The starting design is a 67-residue helical minibinder set against a head decoration protein from Eubacteriales. Every structure and outcome here is a computational prediction, not an assay result.

Target sequence: MYFKQTEYESSPEFLASQHYINFTTTISDVGVRADENGRKYVLAGTVIGADGKAATTSTVSSQAVIGILFSTVDVTHGPQPGALMAEGYVIEARLKQAIDNSGTLQEEIKTSLTTKCPKITLR

Starting design: SSEPQRFMRRMLRQFMEQVENGELNDEELEGLREYLYMLMEYIPEILNDELYELIYRIIAAIDRALQ

On binder helix 1, Phe7 rests against the target's Ala50–Gly52 loop and Ile66, Met11 against Thr25 and Ile66, and Gln14 hydrogen-bonds to Thr26. The binder's Phe15, along with Leu32 and Tyr35 of helix 2, gathers around target Phe23. Farther along helix 2, Glu34, Met38 and Tyr42 meet the target's Lys116–Lys119 stretch. Each trial makes substitutions in the baseline, the best binder so far.

Will the target be bound less tightly after p.Phe7Leu + p.Arg10Tyr + p.Glu28Asp?

Prediction: Yes, far less tightly, and no reliable pose emerges. Leucine offers less surface than the ring that spanned the target's Ala50 loop and Ile66, which may matter. Arg10, which lay against target Thr26, and the peripheral Glu28 change too, so the cause is uncertain.

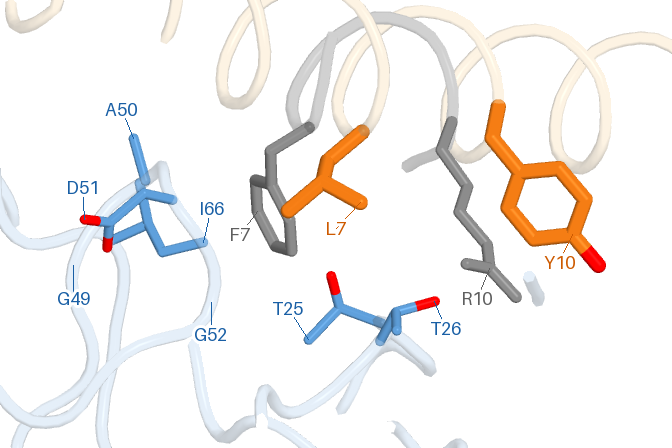
p.Phe7Leu and p.Arg10Tyr near target Thr26, Asp51 and Ile66, with old side chains gray, new ones orange and target residues blue. Dashes in these pictures mark polar contacts in a single prediction; a bond that most other predictions lack is treated as absent in the text.

Imagine the baseline with p.Gln18Ser + p.Leu32Phe + p.Met38Ile. How would its affinity compare?

Prediction: Much lower. Serine, probably too short, loses Gln18's hydrogen bond to the target's Thr24 backbone. Ile38 keeps target Pro118 and Lys119 but loses Cys117, while Phe32 still meets Phe23. Binder Gln14 also gives up its bond to the Thr26 backbone.

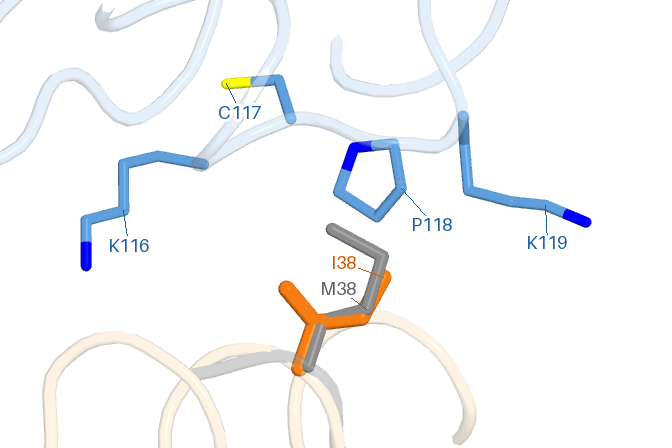
p.Met38Ile beside target Cys117, Pro118 and Lys119.

Where does p.Glu17Arg + p.Asn25Ser + p.Asp63Glu land relative to the baseline?

Prediction: Below it. None of these positions steadily touches the target, before or after. Binder Met11, Gln14 and Gln18 each lose a contact, suggesting an indirect effect whose cause is unclear.

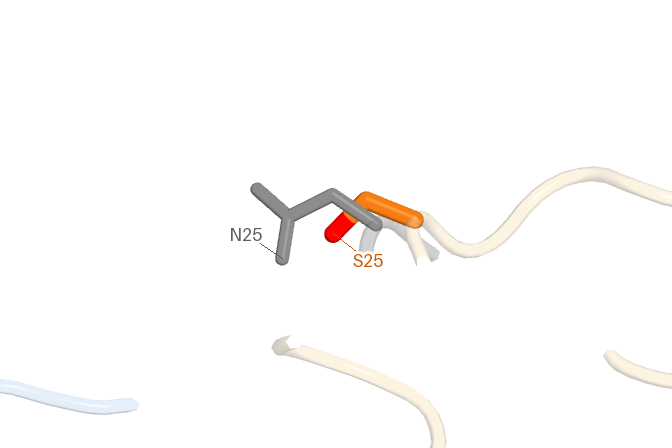
p.Asn25Ser, with no target residue near enough to draw.

Does p.Phe7Glu + p.Glu27Thr reduce binding?

Prediction: Yes, severely, leaving no dependable pose. Glu27 only grazed the target, so Phe7 is the likelier cause: a carboxylate replaces the ring between the target's greasy Ile66 and acidic Asp51.

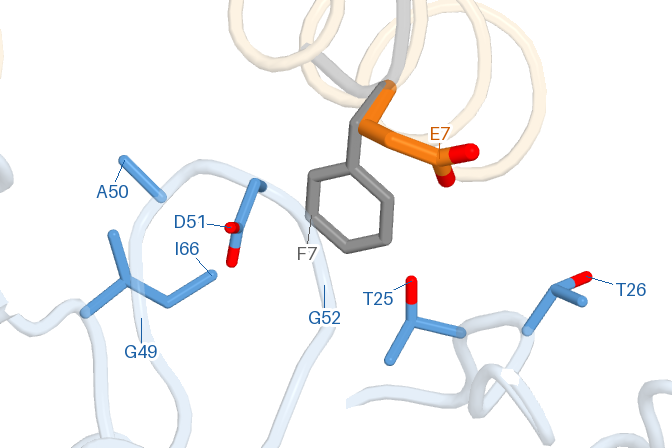
p.Phe7Glu laid onto the baseline pose, near target Asp51, Gly52 and Ile66.

Will the target be held less tightly after p.Met11Leu + p.Glu27Thr + p.Tyr35Lys?

Prediction: Yes, far less, with no settled placement. Tyr35 lay against target Phe23 and Ala86 and hydrogen-bonded to the Ile66 backbone, a role that a flexible, charged lysine seems ill suited to. Branched Leu11 may also fit target Thr25 and Ile66 less well than methionine.

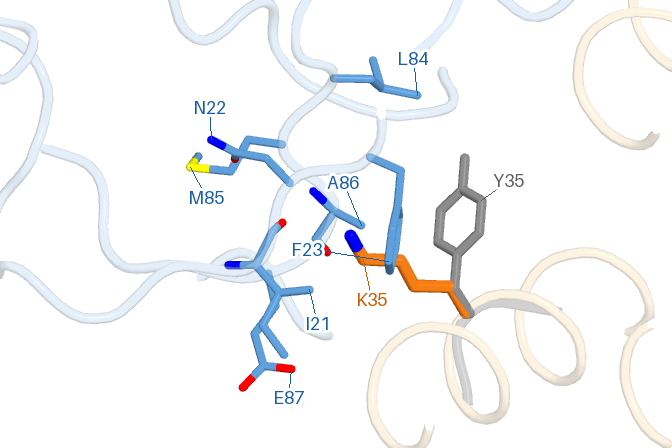
p.Tyr35Lys laid onto the baseline pose, near target Phe23, Leu84 and Ala86.

Suppose the binder differs only by p.Pro4Asn + p.Met11Phe + p.Tyr42Ser. How would its affinity compare?

Prediction: Lower. Phe11 keeps methionine's partners and adds target Leu84, while position 4 stays marginal. Ser42 gains a hydrogen bond to the target's Lys116 backbone but leaves Pro118, and that lost nonpolar cover may outweigh the gains.

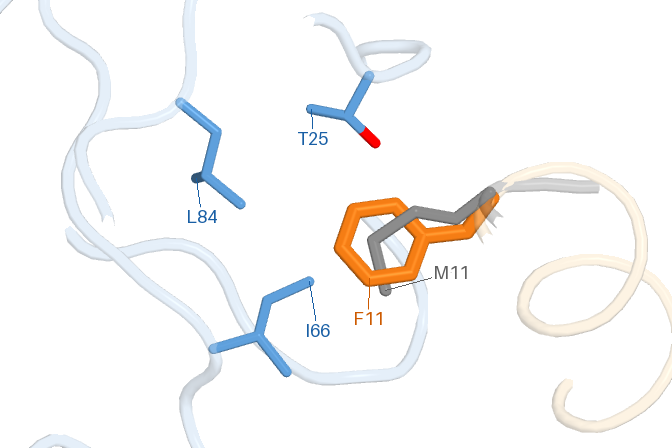
p.Met11Phe beside target Thr25, Ile66 and Leu84.

Where does p.Arg10Ile + p.Glu27Ile + p.Ile43Trp fall against the baseline?

Prediction: Below it. In the loop after helix 2, Trp43 reaches beyond target Ala64 to Val65, Ile66 and Lys116. Yet binder Met11 loses Ile66, perhaps crowded out, and the shorter Ile10 only brushes target Thr26. Position 27 remains peripheral.

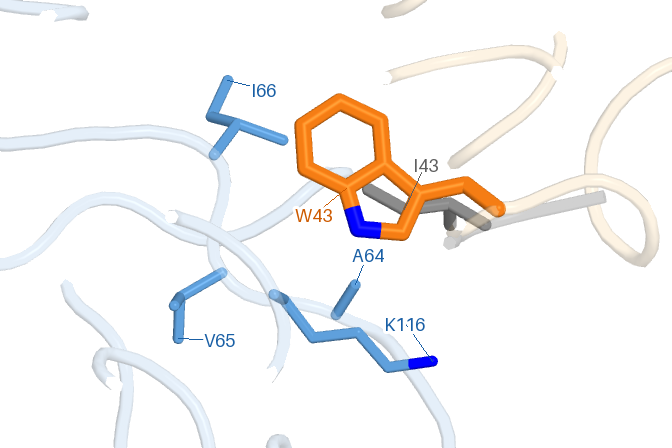
p.Ile43Trp beside target Ala64, Val65, Ile66 and Lys116.

Does p.Pro4Ala + p.Gln14Glu weaken binding?

Prediction: No, it strengthens it, and this becomes the baseline. Glu14 keeps glutamine's hydrogen bonds to target Thr26 and adds one to Thr25, plausibly because a carboxylate readily accepts bonds from threonine hydroxyls. Ala4 skims the target as proline did, though it may favor the helix.

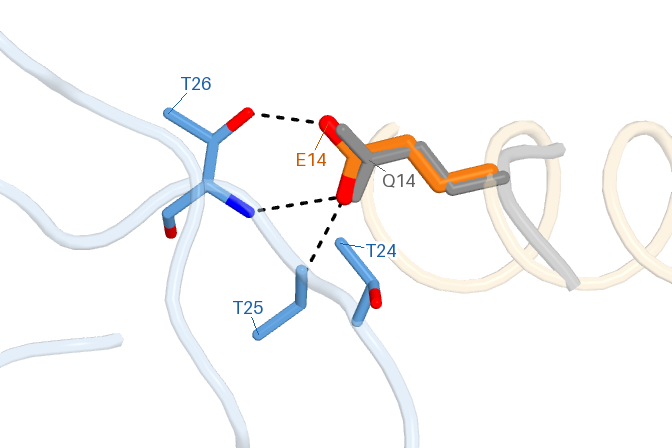
p.Gln14Glu beside target Thr24, Thr25 and Thr26.

Will the target be bound less tightly after p.Met11Lys + p.Glu27Ala + p.Met38Val?

Prediction: Yes, far less tightly, and the pose becomes uncertain. Lysine brings a charge to where Met11 met target Thr25 and Ile66, and valine shortens the side chain that reached Pro118. Either seems likelier to matter than trimming the outlying Glu27.

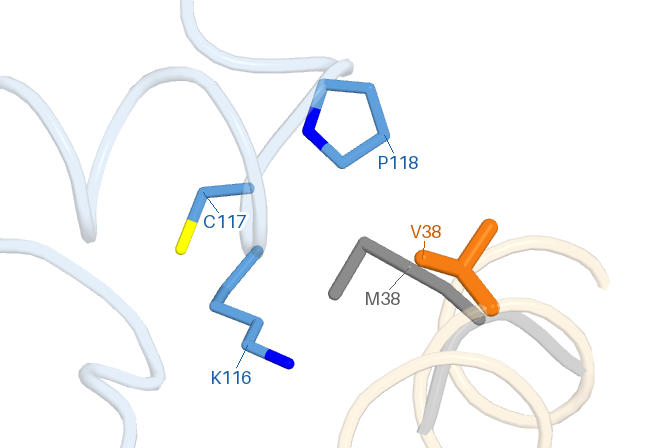
p.Met38Val laid onto the baseline pose, near target Lys116, Cys117 and Pro118.

Picture a version with p.Arg10Met + p.Phe15Ile + p.Tyr35Ser. How would its affinity compare?

Prediction: Much lower, with no trustworthy pose. Both aromatic rings beside target Phe23 disappear, and serine is probably too short to bond to the Ile66 backbone. Arg10's contact with target Thr26 is also at stake.

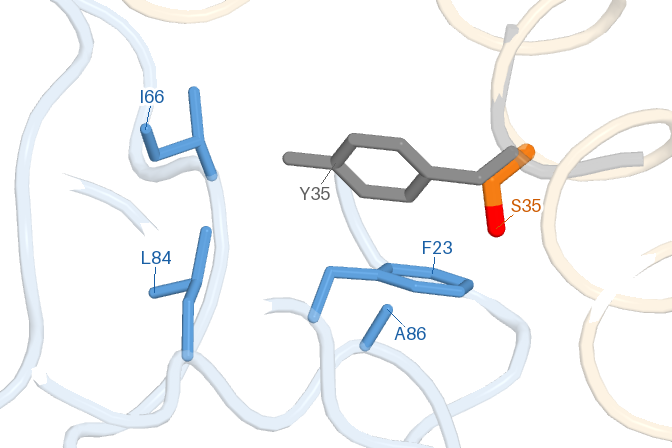
p.Tyr35Ser laid onto the baseline pose, near target Phe23, Ile66 and Ala86.

Where does p.Phe7Arg + p.Phe15Trp + p.Leu32Phe land relative to the baseline?

Prediction: Far below it, without a reliable pose. Arginine might seem a partner for target Asp51, but it removes the ring lying against Gly52 and Ile66. Enlarging binder residues 15 and 32 together may also crowd target Phe23.

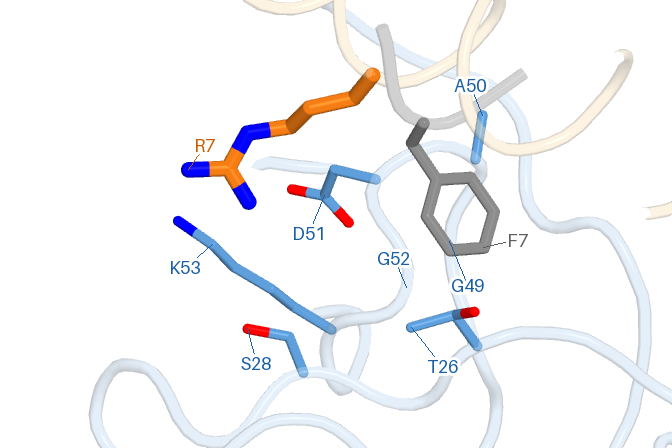
p.Phe7Arg laid onto the baseline pose, near target Asp51, Gly52 and Lys53.

Does p.Phe15Tyr + p.Glu27Gln + p.Ile43Trp reduce binding?

Prediction: Yes, greatly. Tyr15 still meets target Phe23, Gln27 stays marginal, and Trp43 again spreads over target Ala64–Ile66 and Lys116. However, binder Tyr35 loses Phe23 and Gln18 no longer rests on Thr24, so the added bulk may disturb the central fit.

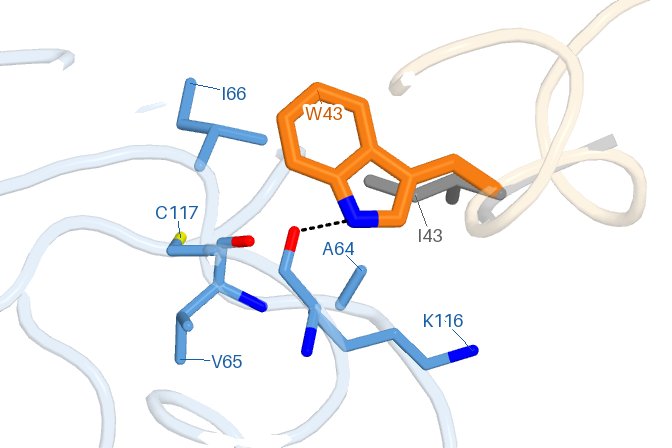
p.Ile43Trp beside target Ala64, Val65, Ile66 and Lys116.

Will the target be held less tightly after p.Ser1His + p.Glu3Trp + p.Glu14Tyr?

Prediction: Yes, far less. His1 drops serine's hydrogen bond to target Gln63, and Trp3 trades a salt bridge with Lys53 for contact with Val30. Tyr14 covers target Thr24–Thr26 and Pro81 but lacks glutamate's hydrogen bonds. Extra surface appears a poor substitute for these polar pairings.

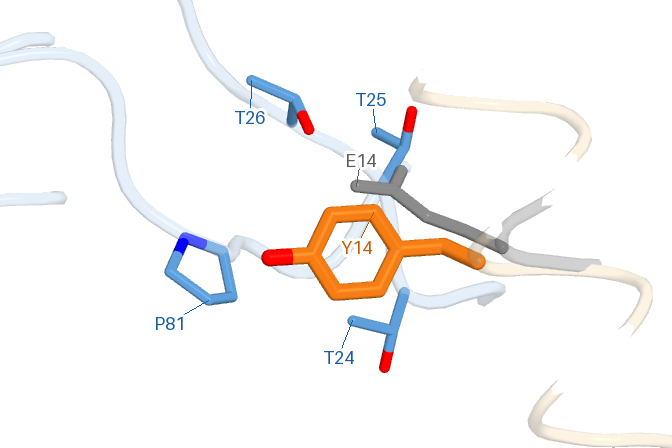
p.Glu14Tyr beside target Thr24, Thr25, Thr26 and Pro81.

Imagine the baseline with p.Glu27Trp + p.Tyr35Ser + p.Tyr42Ser. How would its affinity compare?

Prediction: Much lower, and no convincing pose is found. Helix 2 loses the rings that met target Phe23 and Ala86 at one point and Lys116 and Pro118 at another. A tryptophan out near target Ile21 apparently cannot compensate.

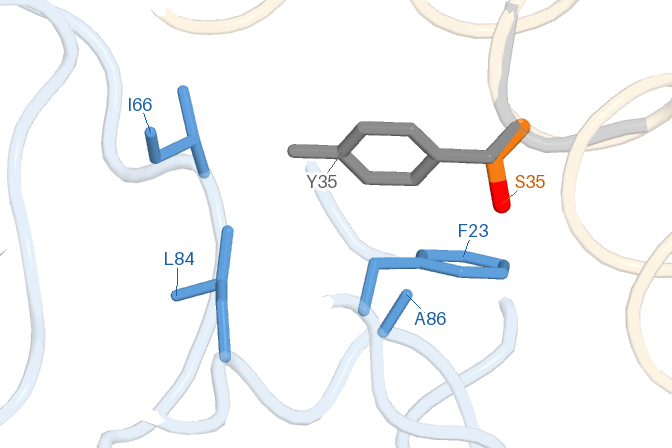
p.Tyr35Ser laid onto the baseline pose, near target Phe23, Ile66 and Ala86.

Where does p.Gly31Ala + p.Ile43Asn + p.Tyr52Phe fall against the baseline?

Prediction: Above it, and all three are carried forward. Ala31 rests on target Ile21, which glycine hardly reached, and binder Glu27 now meets Ile21 too. Alanine may also steady helix 2. Asn43 eases away from target Ala64, and Phe52 makes no steady contact, so their contributions are unclear.

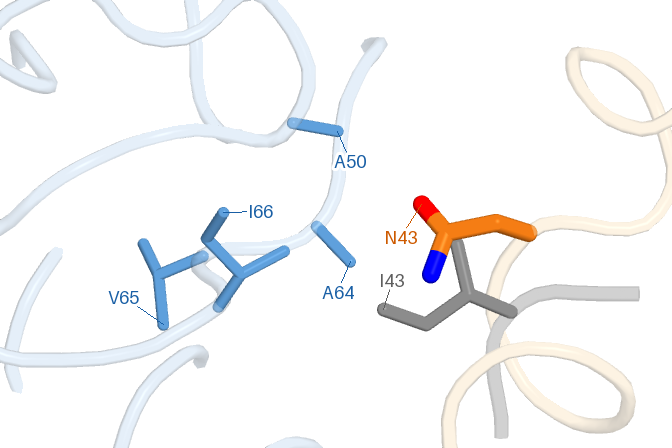
p.Ile43Asn near target Ala50, Ala64 and Ile66.

Does p.Glu3Gln + p.Phe15Trp + p.Leu32Phe weaken binding?

Prediction: Yes, greatly. Gln3 turns the salt bridge with target Lys53 into a hydrogen bond. Trp15 and Phe32 both keep target Phe23, and Trp15 even bonds to the Thr24 backbone. The lost charge or crowding could be responsible, but the contacts do not settle it.

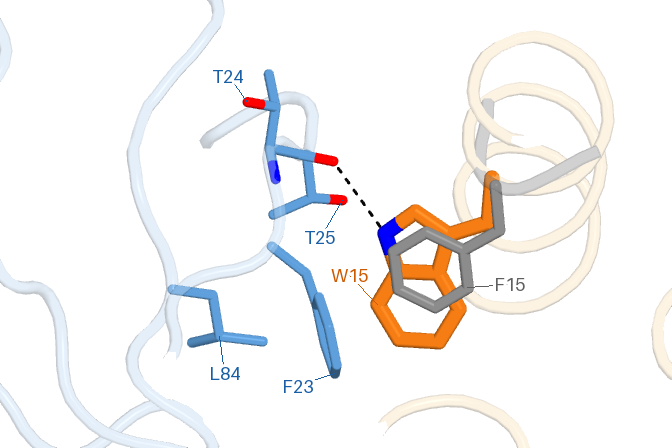
p.Phe15Trp beside target Phe23, Thr24 and Leu84.

Will the target be bound less tightly after p.Glu3Asp + p.Glu27Asp + p.Leu32Ile?

Prediction: Yes, far less tightly. Asp3 preserves the bridge to target Lys53, but Asp27 leaves Ile21, and Ile32 moves from Phe23 to the target's Met1. Binder Met11 loses both Thr25 and Ile66, suggesting that even conservative substitutions can shift the interface.

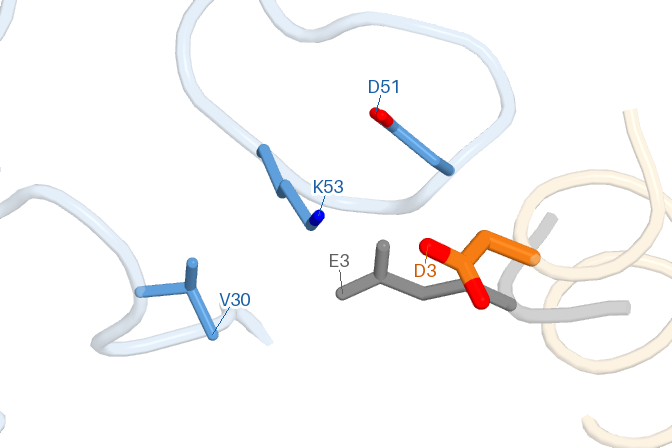
p.Glu3Asp near target Val30, Asp51 and Lys53.

Suppose the binder differs only by p.Phe7Leu + p.Glu34Arg + p.Tyr35Phe. How would its affinity compare?

Prediction: Much lower. Leu7 keeps target Asp51 but loses Gly52 and Ile66. Arg34 pairs with target Glu87, yet now lies near the like charge of Lys119, glutamate's former partner. Phe35 retains the nonpolar contacts but, lacking a hydroxyl, loses the bond to the Ile66 backbone.

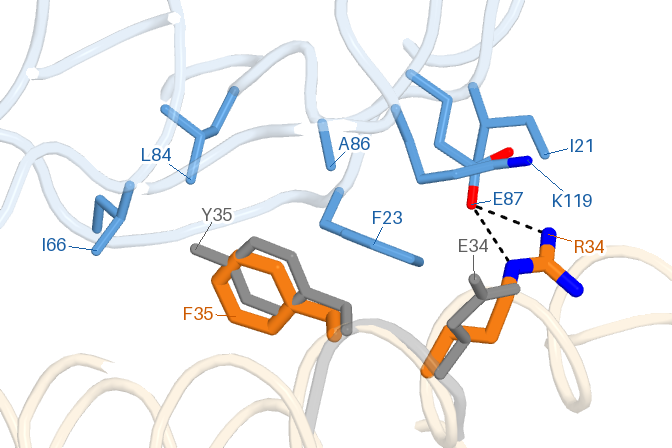
p.Tyr35Phe and p.Glu34Arg near target Phe23, Ile66, Glu87 and Lys119.

Where does p.Glu27Leu + p.Glu28Met + p.Tyr42Leu land relative to the baseline?

Prediction: Above it, and the substitutions are kept. Met28 settles against target Ile21 and Phe23, which glutamate only grazed, and binder Ala31 gains Phe23. Leu42 adds target Pro118 and a backbone hydrogen bond to Lys116. Leu27 leaves Ile21 and binder Phe7 loses Ile66, but better nonpolar cover along helix 2 plausibly outweighs this.

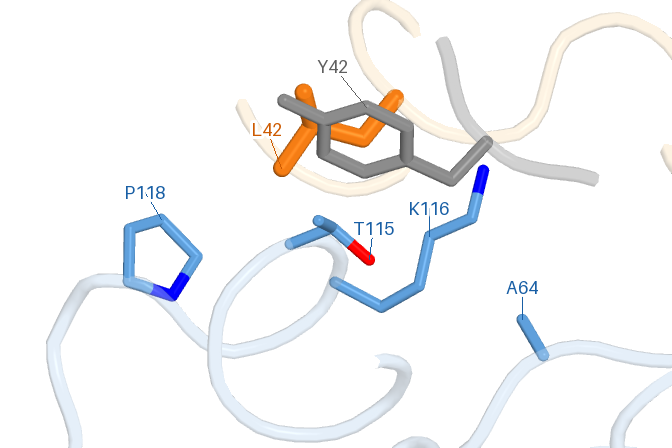
p.Tyr42Leu beside target Thr115, Lys116 and Pro118.

That variant is the best overall, with a confidently modelled interface and far better predicted binding than the start. It carries p.Pro4Ala + p.Gln14Glu + p.Glu27Leu + p.Glu28Met + p.Gly31Ala + p.Tyr42Leu + p.Ile43Asn + p.Tyr52Phe.

Final design: SSEAQRFMRRMLREFMEQVENGELNDLMLEALREYLYMLMELNPEILNDELFELIYRIIAAIDRALQ

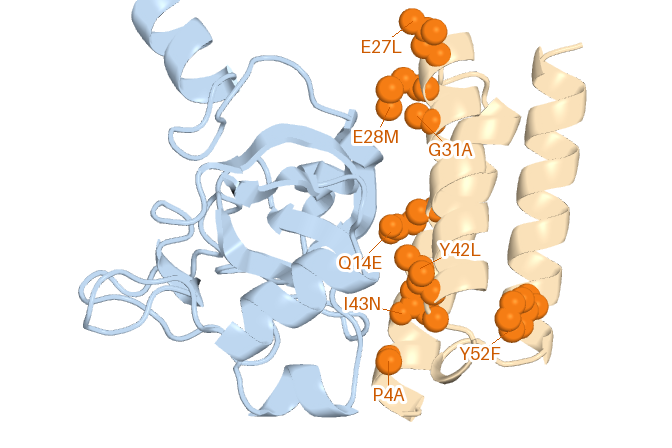
The final complex, with the target pale blue, the binder pale orange and side chains that differ from the start as orange spheres.

What does this target want from a binder?

The predictions favor close nonpolar cover of target Ile21 and Phe23, supplied by binder Phe15, Met28, Ala31, Leu32 and Tyr35, the last also bonding to the Ile66 backbone. They favor Phe7 against the target's Asp51–Gly52 loop, flexible Met11 against Thr25 and Ile66, and the nonpolar Met38 and Leu42 over Pro118. On the polar side, they favor binder Glu14 and Gln18 bonding to target Thr24–Thr26, Arg10 alongside Thr26, and glutamates at 3 and 34 facing Lys53 and Lys119.

They disfavor replacing binder Phe7 or Tyr35, putting charge at 11, enlarging 15 and 32, or placing tryptophan at 43, where extra contacts come with poorer predicted binding. Since every trial combines substitutions, each preference for a single position remains an inference.